# Worked Questions on a Binder for a Bacterial Thioesterase

## The two chains

The target is a thioesterase from Sulfobacillus sp. hq2, possibly one domain of it. Thioesterases are enzymes that cut thioester bonds. The binder is a small protein of 93 residues.

Target: MEQDDEPTPGQDIWRTKVAWGDTDAAGFVFYPNYFAWFDEATHHFIGSLAQSSPQWFTVERIGFPLLEASIQFFAPLHFGDPIEVSTTVEHVGNKSMTLLHDIVCRGQRIAHGREKRAWVTFKDVETPVAIPIPETVRPELLRRLVSQQSS

Starting design: DDDDDDFVPGLSIPYAVRGGIVELFAFDLDDDDIRDLEDVLEDLVEDFPGARLRRRRFRGITIFVVYLEDESDVDEFVREQRRRFIRRIRRRR

The two are predicted to dock like this:
């Protein structure tokens, strides 16, 4: 019997609070900060696969920059609000992956994000070059596909 | 959709979707890139019946707002926007 009501192994949850600096003078979260939260959630998710984002970049010389990023807003956030950002995999391409993020505050749906990211190498190149997703990672991403997760 | 090989550093355009409304945020783009993005959007809306484009400013950020009559067109619109914008930037360089 499970002791905790935790999500399935294919789902990752990153938790934070809306900081004073996340809001503008009108009290609304400044748009770039939503995308910054998605970026943090992506790195948290990557760390749950095989190795951390800093290790990917500093040791393997591999990154996963954005190709596309989008957001749908459902409800506002204010300073001090606790948020949970869940991450799942929508699609696994040859050199790219598509991640889904959902922001929830106190059980209320706040926003939905979609990020497409390329896997790139910085090793021995003047500019980053897209590479096939590493064989050590691809099975882990496939295991987290939203279409393969039970409800 | 074969854009797995079309990585161009620094040219992703974040956007928000509300029904058939697409808001593109021109974060960290210089004036030339913003003009290229605007030109691409102006041409592209002609391909979608009833589409309209407006330019807005918010806190120093240029935001392009596209109104699509059919919200099922959003994915195609965004895909073509990205493809045409990258192609235009590559030609200018």
């Amino acid at each position: 019997m499970e002791q905790d009501d935790e999500p399935t192994p294919g789902q990752d949850i990153w938790r934070t609070k809306v900081a004073w600096g996340d809001t503008d003078a009108a009290g609304f979260v400044f748009y770039p900060n939503y995308f910054a939260w998605f970026d943090e959630a992506t790195h948290h998710f990557i760390g749950s696969l095989a190795q951390s984002s800093p290790q990917w970049f500093t040791v393997e010389r591999i990154g996963f920059p954005l190709l596309e990023a989008s957001i749908q807003f459902f409800a506002p956030l204010h300073f001090g609000d606790p948020i949970e950002v869940s991450t799942t995999v929508e699609h696994v391409g040859n050199k790219s992956m598509t991640l889904l993020h959902d922001i929830v505050c106190r059980g209320q749906r706040i926003a939905h994000g979609r990020e497409k990211r390329a896997w790139v190498t910085f090793k021995d190149v003047e500019t980053p070059v897209a590479i096939p997703i590493p064989e050590t990672v691809r099975p882990e991403l496939l295991r987290r596909l939203v279409s393969q997760q039970s409800s | 959709d074969d854009d797995d090989d079309d990585f161009v550093p620094g040219l992703s355009i974040p956007y928000a979707v509300r029904g058939g409304i697409v808001e593109l945020f021109a974060f960290d783009l210089d004036d030339d890139d913003i003009r290229d993005l605007e030109d691409v959007l102006e041409d592209l809306v002609e391909d979608f019946p009833g589409a309209r484009l407006r330019r807005r400013r918010f806190r120093g950020i240029t935001i392009f707002v596209v109104y699509l009559e059919d919200e099922s067109d959003v994915d195609e619109f965004v895909r073509e926007q990205r493809r045409r914008f990258i192609r235009r930037i590559r030609r200018r360089r």

Every structure and every outcome here is computed, and nothing has been measured in a laboratory. Whether any of these designs really binds is unknown.

## The site

The target offers three kinds of surface. One is an exposed strand, Leu67 to Phe73, which can pair with a strand of the binder. The second is greasy: Phe30, Tyr31, Pro32 and Phe35 on one side, and Pro65, Leu67, Ala118, Val120 and Pro128 on the other. The third is charged or polar, with Asp24, Glu68, Asn94, Lys95 and Lys116.

The starting design lays its first strand along the target's strand, with Tyr15 and Val17 pairing backbone to backbone. Its Phe7 covers the patch around Leu67, while Phe25, Phe27, Phe58 and Ile61 meet the aromatic side. Arg59 forms a salt bridge with the target's Asp24.

Each round alters the running best, which begins as the starting design. A variant replaces it only when predicted to bind better.

## Strand one and its surroundings

Round 1. In a hypothetical where the running best acquires aspartate in place of Ala16 and alanine in place of Arg82, which direction would predicted binding move?

Result: Downward, most likely, and by a large margin; the running best stays. Ala16, in the first strand, rests against the target's Ile71. Arg82, in the third helix, hydrogen-bonds to the backbone of Leu67. The variant has no reliable modelled placement, so its contacts can't be read. A charge facing Ile71 is a plausible problem, but the two swaps came together and neither can be blamed alone.

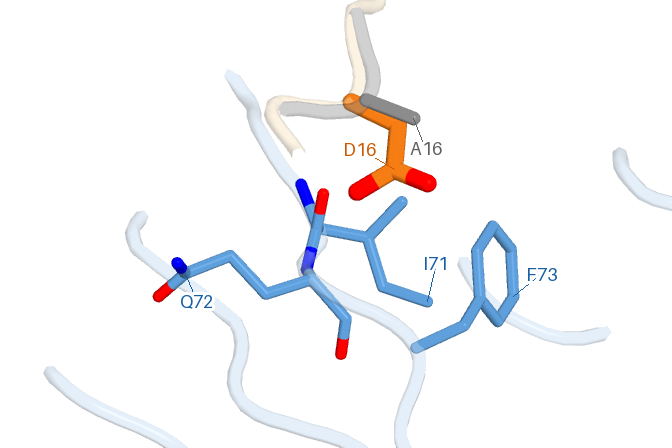
Aspartate in place of Ala16, laid onto the earlier design's pose, near the target's Ile71, Gln72 and Phe73; the old side chain is gray, the new one orange and the target's residues blue. The close-ups each come from a single predicted structure, whose polar contacts are dashed; a bond that most other predictions lack is treated as absent in the text.

Round 2. Do glutamine in place of Asp6 and methionine in place of Phe27 make this binder a better binder, as predicted?

Result: No, a worse one by prediction, so neither swap is kept. Residue 6, in the first helix, grazes Leu67 before and after. Phe27, in the loop after the second strand, touches Tyr31, Pro32 and Phe35; Met27 keeps only Pro32. The lost aromatic contacts probably matter, though the pairing leaves that unproven.

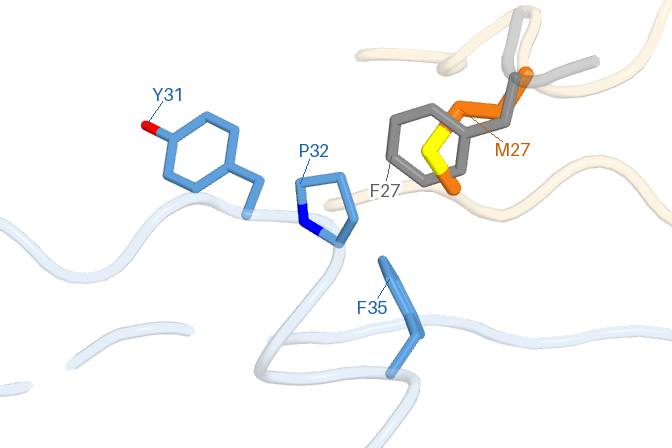
Methionine in place of Phe27, with the target's Tyr31, Pro32 and Phe35.

Round 3. How is predicted binding affected by phenylalanine in place of Arg82?

Result: Negatively, and the running best is unchanged. Arg82 hydrogen-bonds to the backbone of Leu67 and lies against that residue. Phe82 only grazes it, while the binder's Asp4 gains a contact with Lys95. This swap stands alone, so the likely reason is that phenylalanine's side chain cannot make the lost hydrogen bond.

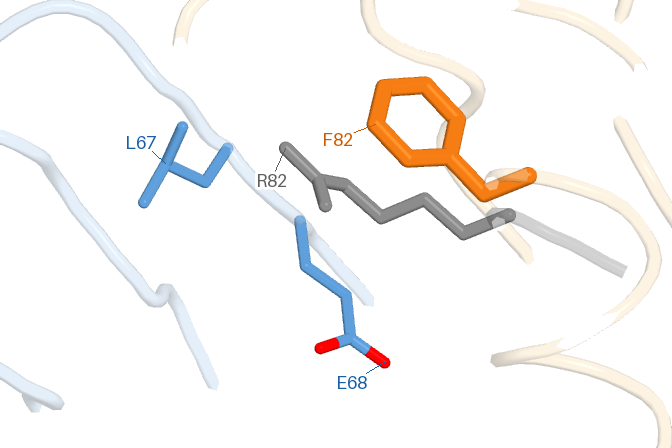
Phenylalanine in place of Arg82, with the target's Leu67 and Glu68.

Round 4. Is the predicted binding of the binder to the target lower or higher after arginine in place of both Tyr15 and Ile61?

Result: Lower, by a wide margin; both swaps are dropped. Tyr15, in the first strand, pairs with Ala69 and Ile71 through its backbone and packs against Ala69 and Ser70. Ile61, in the fourth strand, sits on Phe30 and Pro32. The model cannot place the variant with confidence. Two greasy contacts giving way to charge may explain the fall, but the shares are unknown.

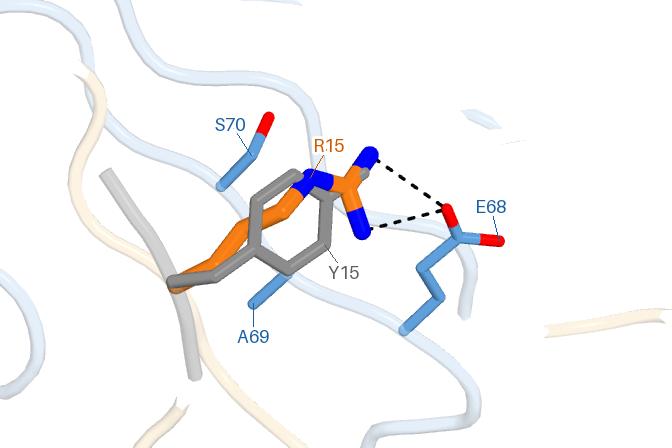
Arginine in place of Tyr15, with the target's Glu68, Ala69 and Ser70.

Round 5. True or false: the variant with glutamate in place of Tyr15 is predicted to bind the target less tightly than the running best does.

Result: True; the predicted loss is large, and Tyr15 stays. Here position 15 changes alone. Again no trustworthy pose emerges, so the new contacts are unknown. A likely reason is that glutamate lacks the aromatic ring that packs against Ala69 and Ser70.

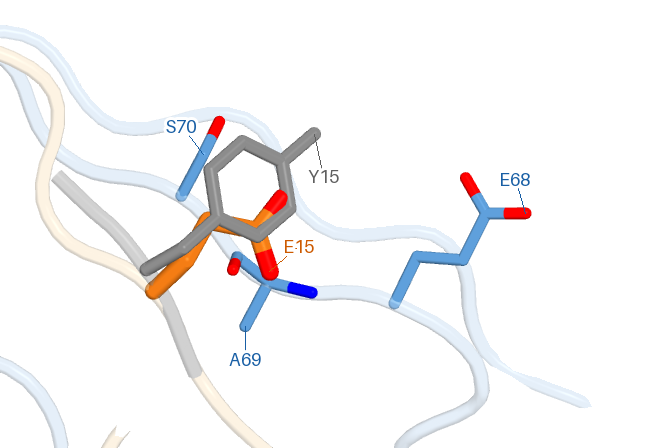
Glutamate in place of Tyr15, with the target's Glu68, Ala69 and Ser70.

## The binder's first helix

Round 6. In a hypothetical where the running best acquires glutamate in place of Asp1 and methionine in place of Asp4, which direction would predicted binding move?

Result: Probably nowhere; it stays about flat, and the running best is kept. Residue 1 has no steady contact either way. Asp4 hydrogen-bonds to Ser96 and to the backbone of Asn94. Met4 gives up both bonds and packs on Leu67, Lys95, Ala118 and Ala130 instead, while Phe7 loses Pro128. The greasy gains may roughly offset the polar losses.

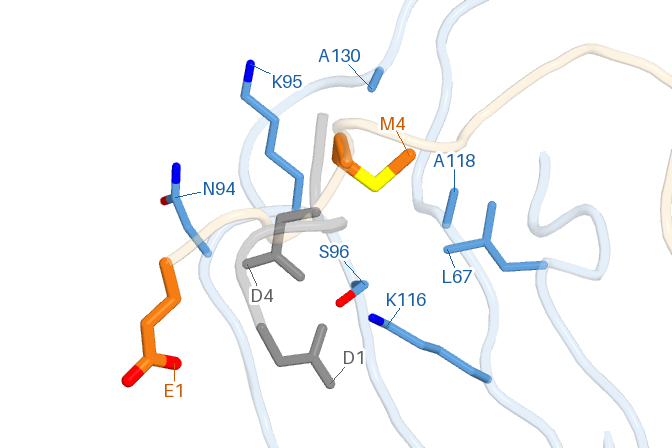
Methionine in place of Asp4 and glutamate in place of Asp1, with the target's Leu67, Asn94, Lys95, Ser96, Lys116, Ala118 and Ala130.

## Strand one, along the target's strand

Round 7. Does methionine in place of Arg18 make this binder a better binder, as predicted?

Result: No, a worse one by prediction, so Arg18 remains. This residue, near the end of the first strand, only brushes the target's Phe73, and Met18 has no steady contact at all. So slight a change in contact does not really explain the drop.

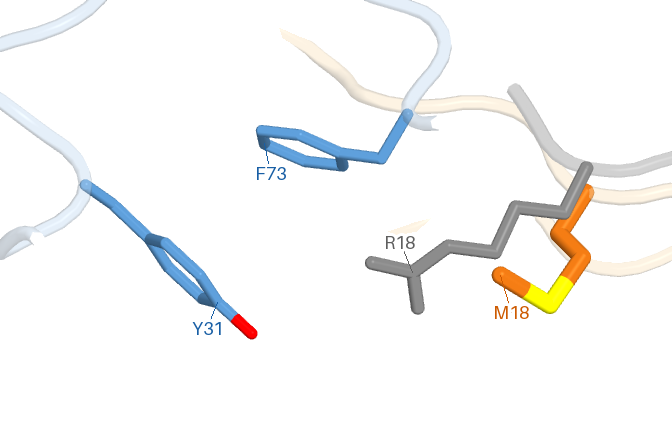
Methionine in place of Arg18, with the target's Tyr31 and Phe73.

Round 8. How is predicted binding affected by phenylalanine in place of Arg18 together with methionine in place of Arg82?

Result: Negatively, and strongly; the running best stands. With no dependable pose, the variant's contacts are unknown. Methionine's side chain cannot replace Arg82's hydrogen bond to the backbone of Leu67, which may contribute, but the effects of the two swaps cannot be separated.

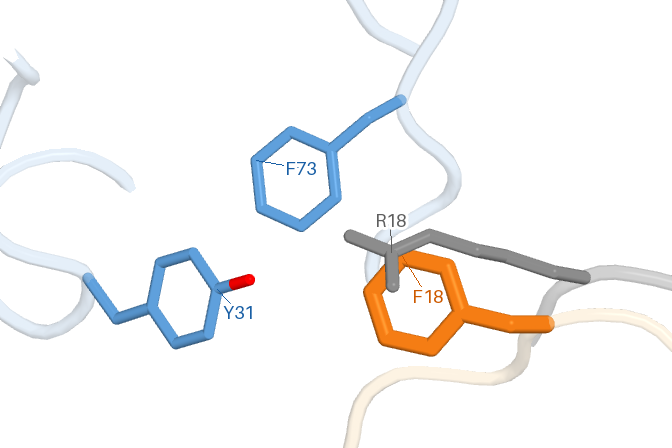
Phenylalanine in place of Arg18, with the target's Tyr31 and Phe73.

Round 9. Is the predicted binding of the binder to the target lower or higher after tyrosine in place of Pro14?

Result: Higher, by a large margin, and this variant becomes the running best. Pro14, in the first strand, touches only Phe35. Tyr14 keeps that contact and adds Leu66 and Ala69, plausibly because its larger aromatic side chain covers more greasy surface. Elsewhere, Asp6 gains a salt bridge with Lys116, Asp4 reaches Lys95 and Phe7 reaches Ala130, while Tyr15 loses its packing on Ala69.

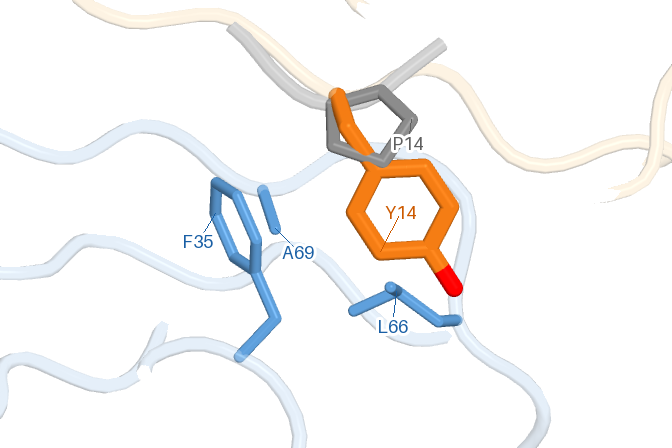
Tyrosine in place of Pro14, with the target's Phe35, Leu66 and Ala69.

## Helix three beside Glu68

Round 10. True or false: the variant with arginine in place of Val78 is predicted to bind the target less tightly than the running best does.

Result: True; it is predicted to bind less tightly, so Val78 stays. Val78 merely grazes Glu68, whereas Arg78 forms a salt bridge with it, and Tyr15 regains its packing on Ala69. Both changes look favorable, so the contacts do not explain the result. A new salt bridge is no guarantee of a better prediction.

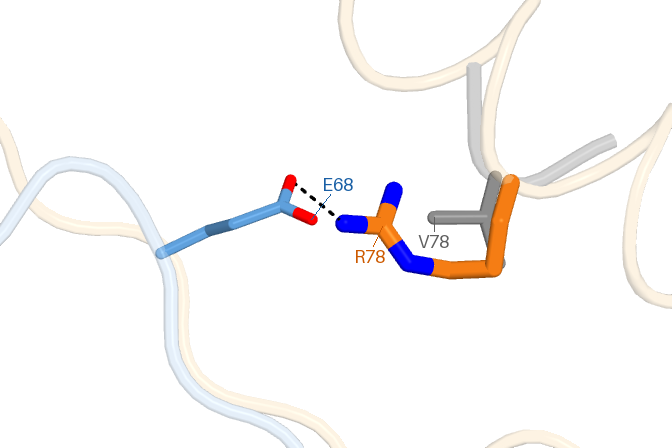
Arginine in place of Val78, with the target's Glu68.

## The greasy patches

Round 11. In a hypothetical where the running best acquires leucine in place of Phe7 and methionine in place of Phe25, which direction would predicted binding move?

Result: Downward, most likely; neither swap is carried forward. Phe7, in the loop after the first helix, covers Pro65, Leu67, Ala118, Val120, Pro128 and Ala130. Leu7 holds only Leu67, Val120 and Ala130. Met25, in the second strand, keeps Tyr31 and Phe35, and Glu23 gains a hydrogen bond to Tyr31. Leucine's smaller reach is the likelier weakness, though not an isolated one.

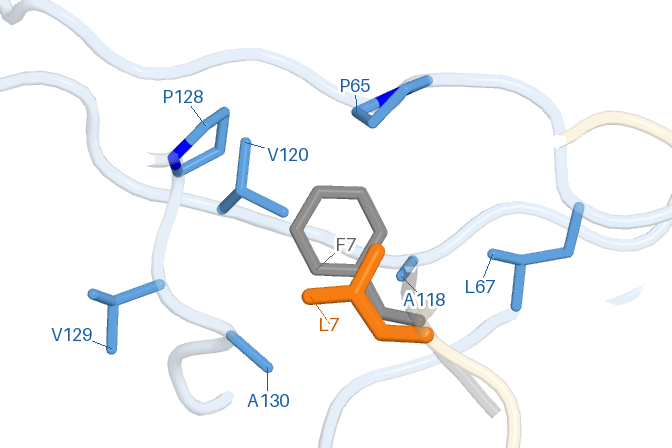
Leucine in place of Phe7, with the target's Pro65, Leu67, Ala118, Val120, Pro128, Val129 and Ala130.

Round 12. Do isoleucine in place of Val17 and arginine in place of Ile61 make this binder a better binder, as predicted?

Result: No, a far worse one by prediction, and the running best holds. Ile17 keeps the backbone pairing with Ile71. Arg61 loses the packing on Phe30 and Pro32 and finds no steady contact. Suspicion therefore falls on a charged side chain in a greasy spot, without proof, since the swaps were joined.

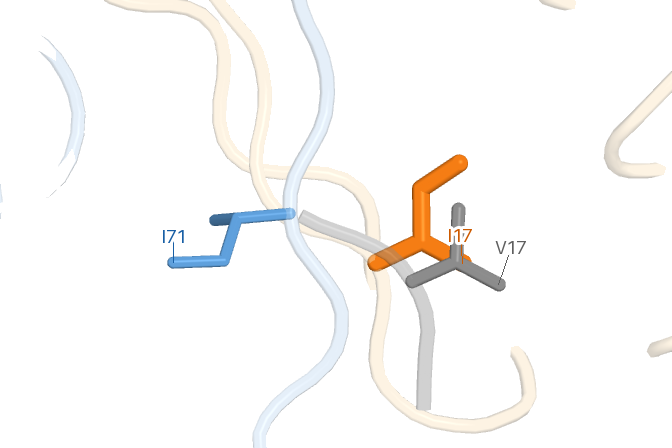
Isoleucine in place of Val17, with the target's Ile71.

Round 13. How is predicted binding affected by isoleucine in place of Phe27 and leucine in place of Ile61?

Result: Positively, and the pair enters the running best. Ile27 keeps Pro32 and Phe35. Leu61 keeps Phe30 and Pro32 and adds Tyr31, which the binder's Ile63 now touches too, while Phe7 gives up Ala130. Greasy side chains still meet a greasy surface, which probably helps, but the credit belongs to the pair.

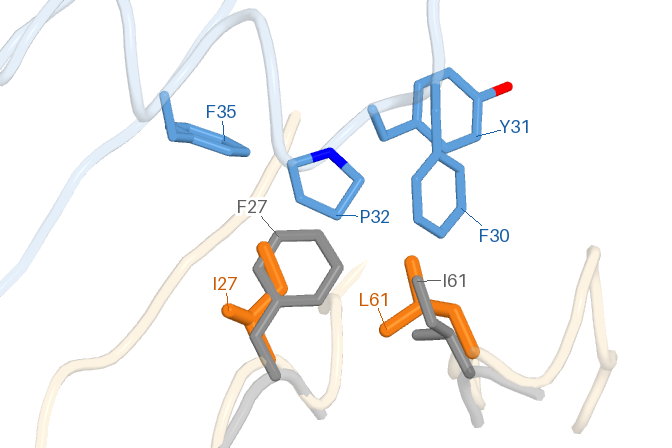
Leucine in place of Ile61 and isoleucine in place of Phe27, with the target's Phe30, Tyr31, Pro32 and Phe35.

## Position 15 beside Glu68

Round 14. Is the predicted binding of the binder to the target lower or higher after glutamine in place of Tyr15?

Result: Lower, so Tyr15 stays. In the running best, Tyr15 also hydrogen-bonds to Glu68. Gln15 keeps that bond and the backbone pairing with Ala69 and Ile71, but of the packing on Glu68, Ala69 and Ser70 only Ser70 remains. Since the polar contacts survive, the missing aromatic ring is the likely cost.

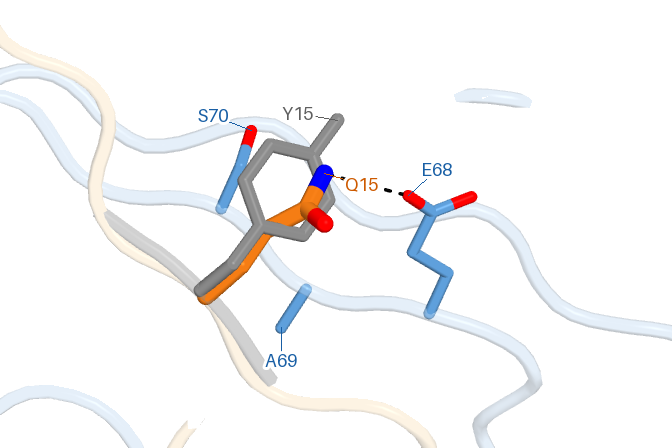
Glutamine in place of Tyr15, with the target's Glu68, Ala69 and Ser70.

Round 15. True or false: the variant with valine in place of Tyr15 and asparagine in place of Leu61 is predicted to bind the target less tightly than the running best does.

Result: True; it is predicted to bind far less tightly, and both swaps are dropped. Val15 keeps the backbone pairing and Ser70 but loses its contacts with Glu68 and Ala69. Asn61 only skims Phe30. Ile27 and Ile63 also lose contacts, while Arg18 gains Phe73. Reduced greasy packing at both positions may be the cause, in unknown proportions.

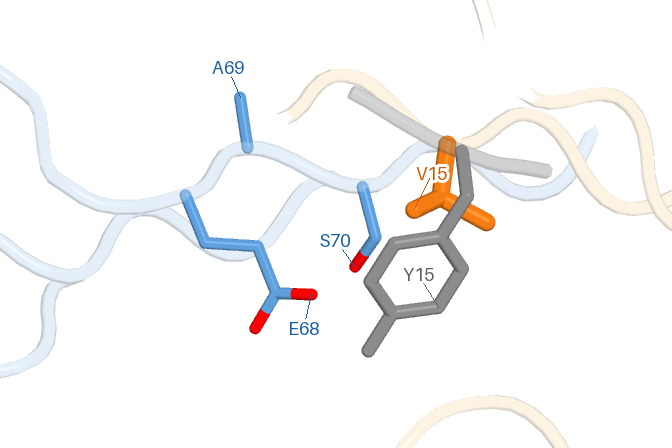
Valine in place of Tyr15, with the target's Glu68, Ala69 and Ser70.

## Strand two and the loop after it

Round 16. In a hypothetical where the running best acquires tyrosine in place of Leu24 and phenylalanine in place of Leu29, which direction would predicted binding move?

Result: Upward, most likely, and both swaps are carried forward. Neither position has a steady target contact before or after, so the interface does not explain the gain. An effect within the binder itself is possible but not shown.

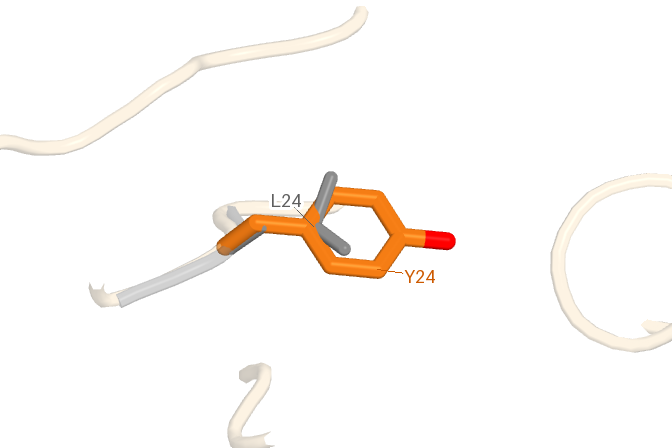
Tyrosine in place of Leu24, with no target residue close enough to be drawn.

## The final design

The overall best is the variant from round 16. It carries Tyr14, Tyr24, Ile27, Phe29 and Leu61, and is predicted to bind far better than the starting design.

Final design: DDDDDDFVPGLSIYYAVRGGIVEYFAIDFDDDDIRDLEDVLEDLVEDFPGARLRRRRFRGLTIFVVYLEDESDVDEFVREQRRRFIRRIRRRR

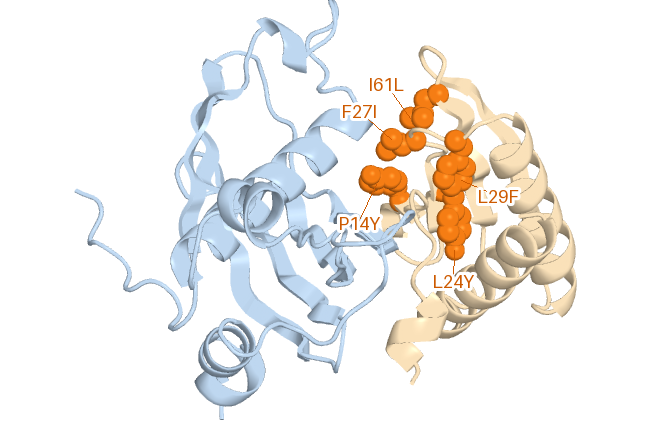
The whole final complex, with the target pale blue, the binder pale orange and the side chains that differ from the start shown as orange spheres.

## What this target wants from a binder

The predictions favor a first strand that pairs with the target's strand from Leu67 to Ile71 and carries aromatic side chains. Tyrosine at 14, reaching Phe35, Leu66 and Ala69, has the clearest support. Tyrosine at 15 is next: glutamate and glutamine each did worse alone, and arginine and valine failed in pairs. Keeping the backbone pairing is not enough there.

Positions 27 and 61 call for greasy side chains against Phe30, Tyr31, Pro32 and Phe35. Isoleucine and leucine did well as a pair. Arginine or asparagine at 61 is best avoided, though each was tried only alongside another swap. Phenylalanine at 7 appears to suit the patch around Leu67 and Val120, with the same caution.

Arginine at 82 is favored for its hydrogen bond to the backbone of Leu67; phenylalanine alone was worse. Arginine at 18 is also worth keeping, for reasons the contacts leave unclear. Position 4 seems more tolerant, since methionine there, paired with a change at 1, made little difference.

Finally, the predictions advise against judging a swap by its new contacts alone. Arginine at 78 gained a salt bridge and did worse, while the changes at 24 and 29 touched nothing on the target and did better.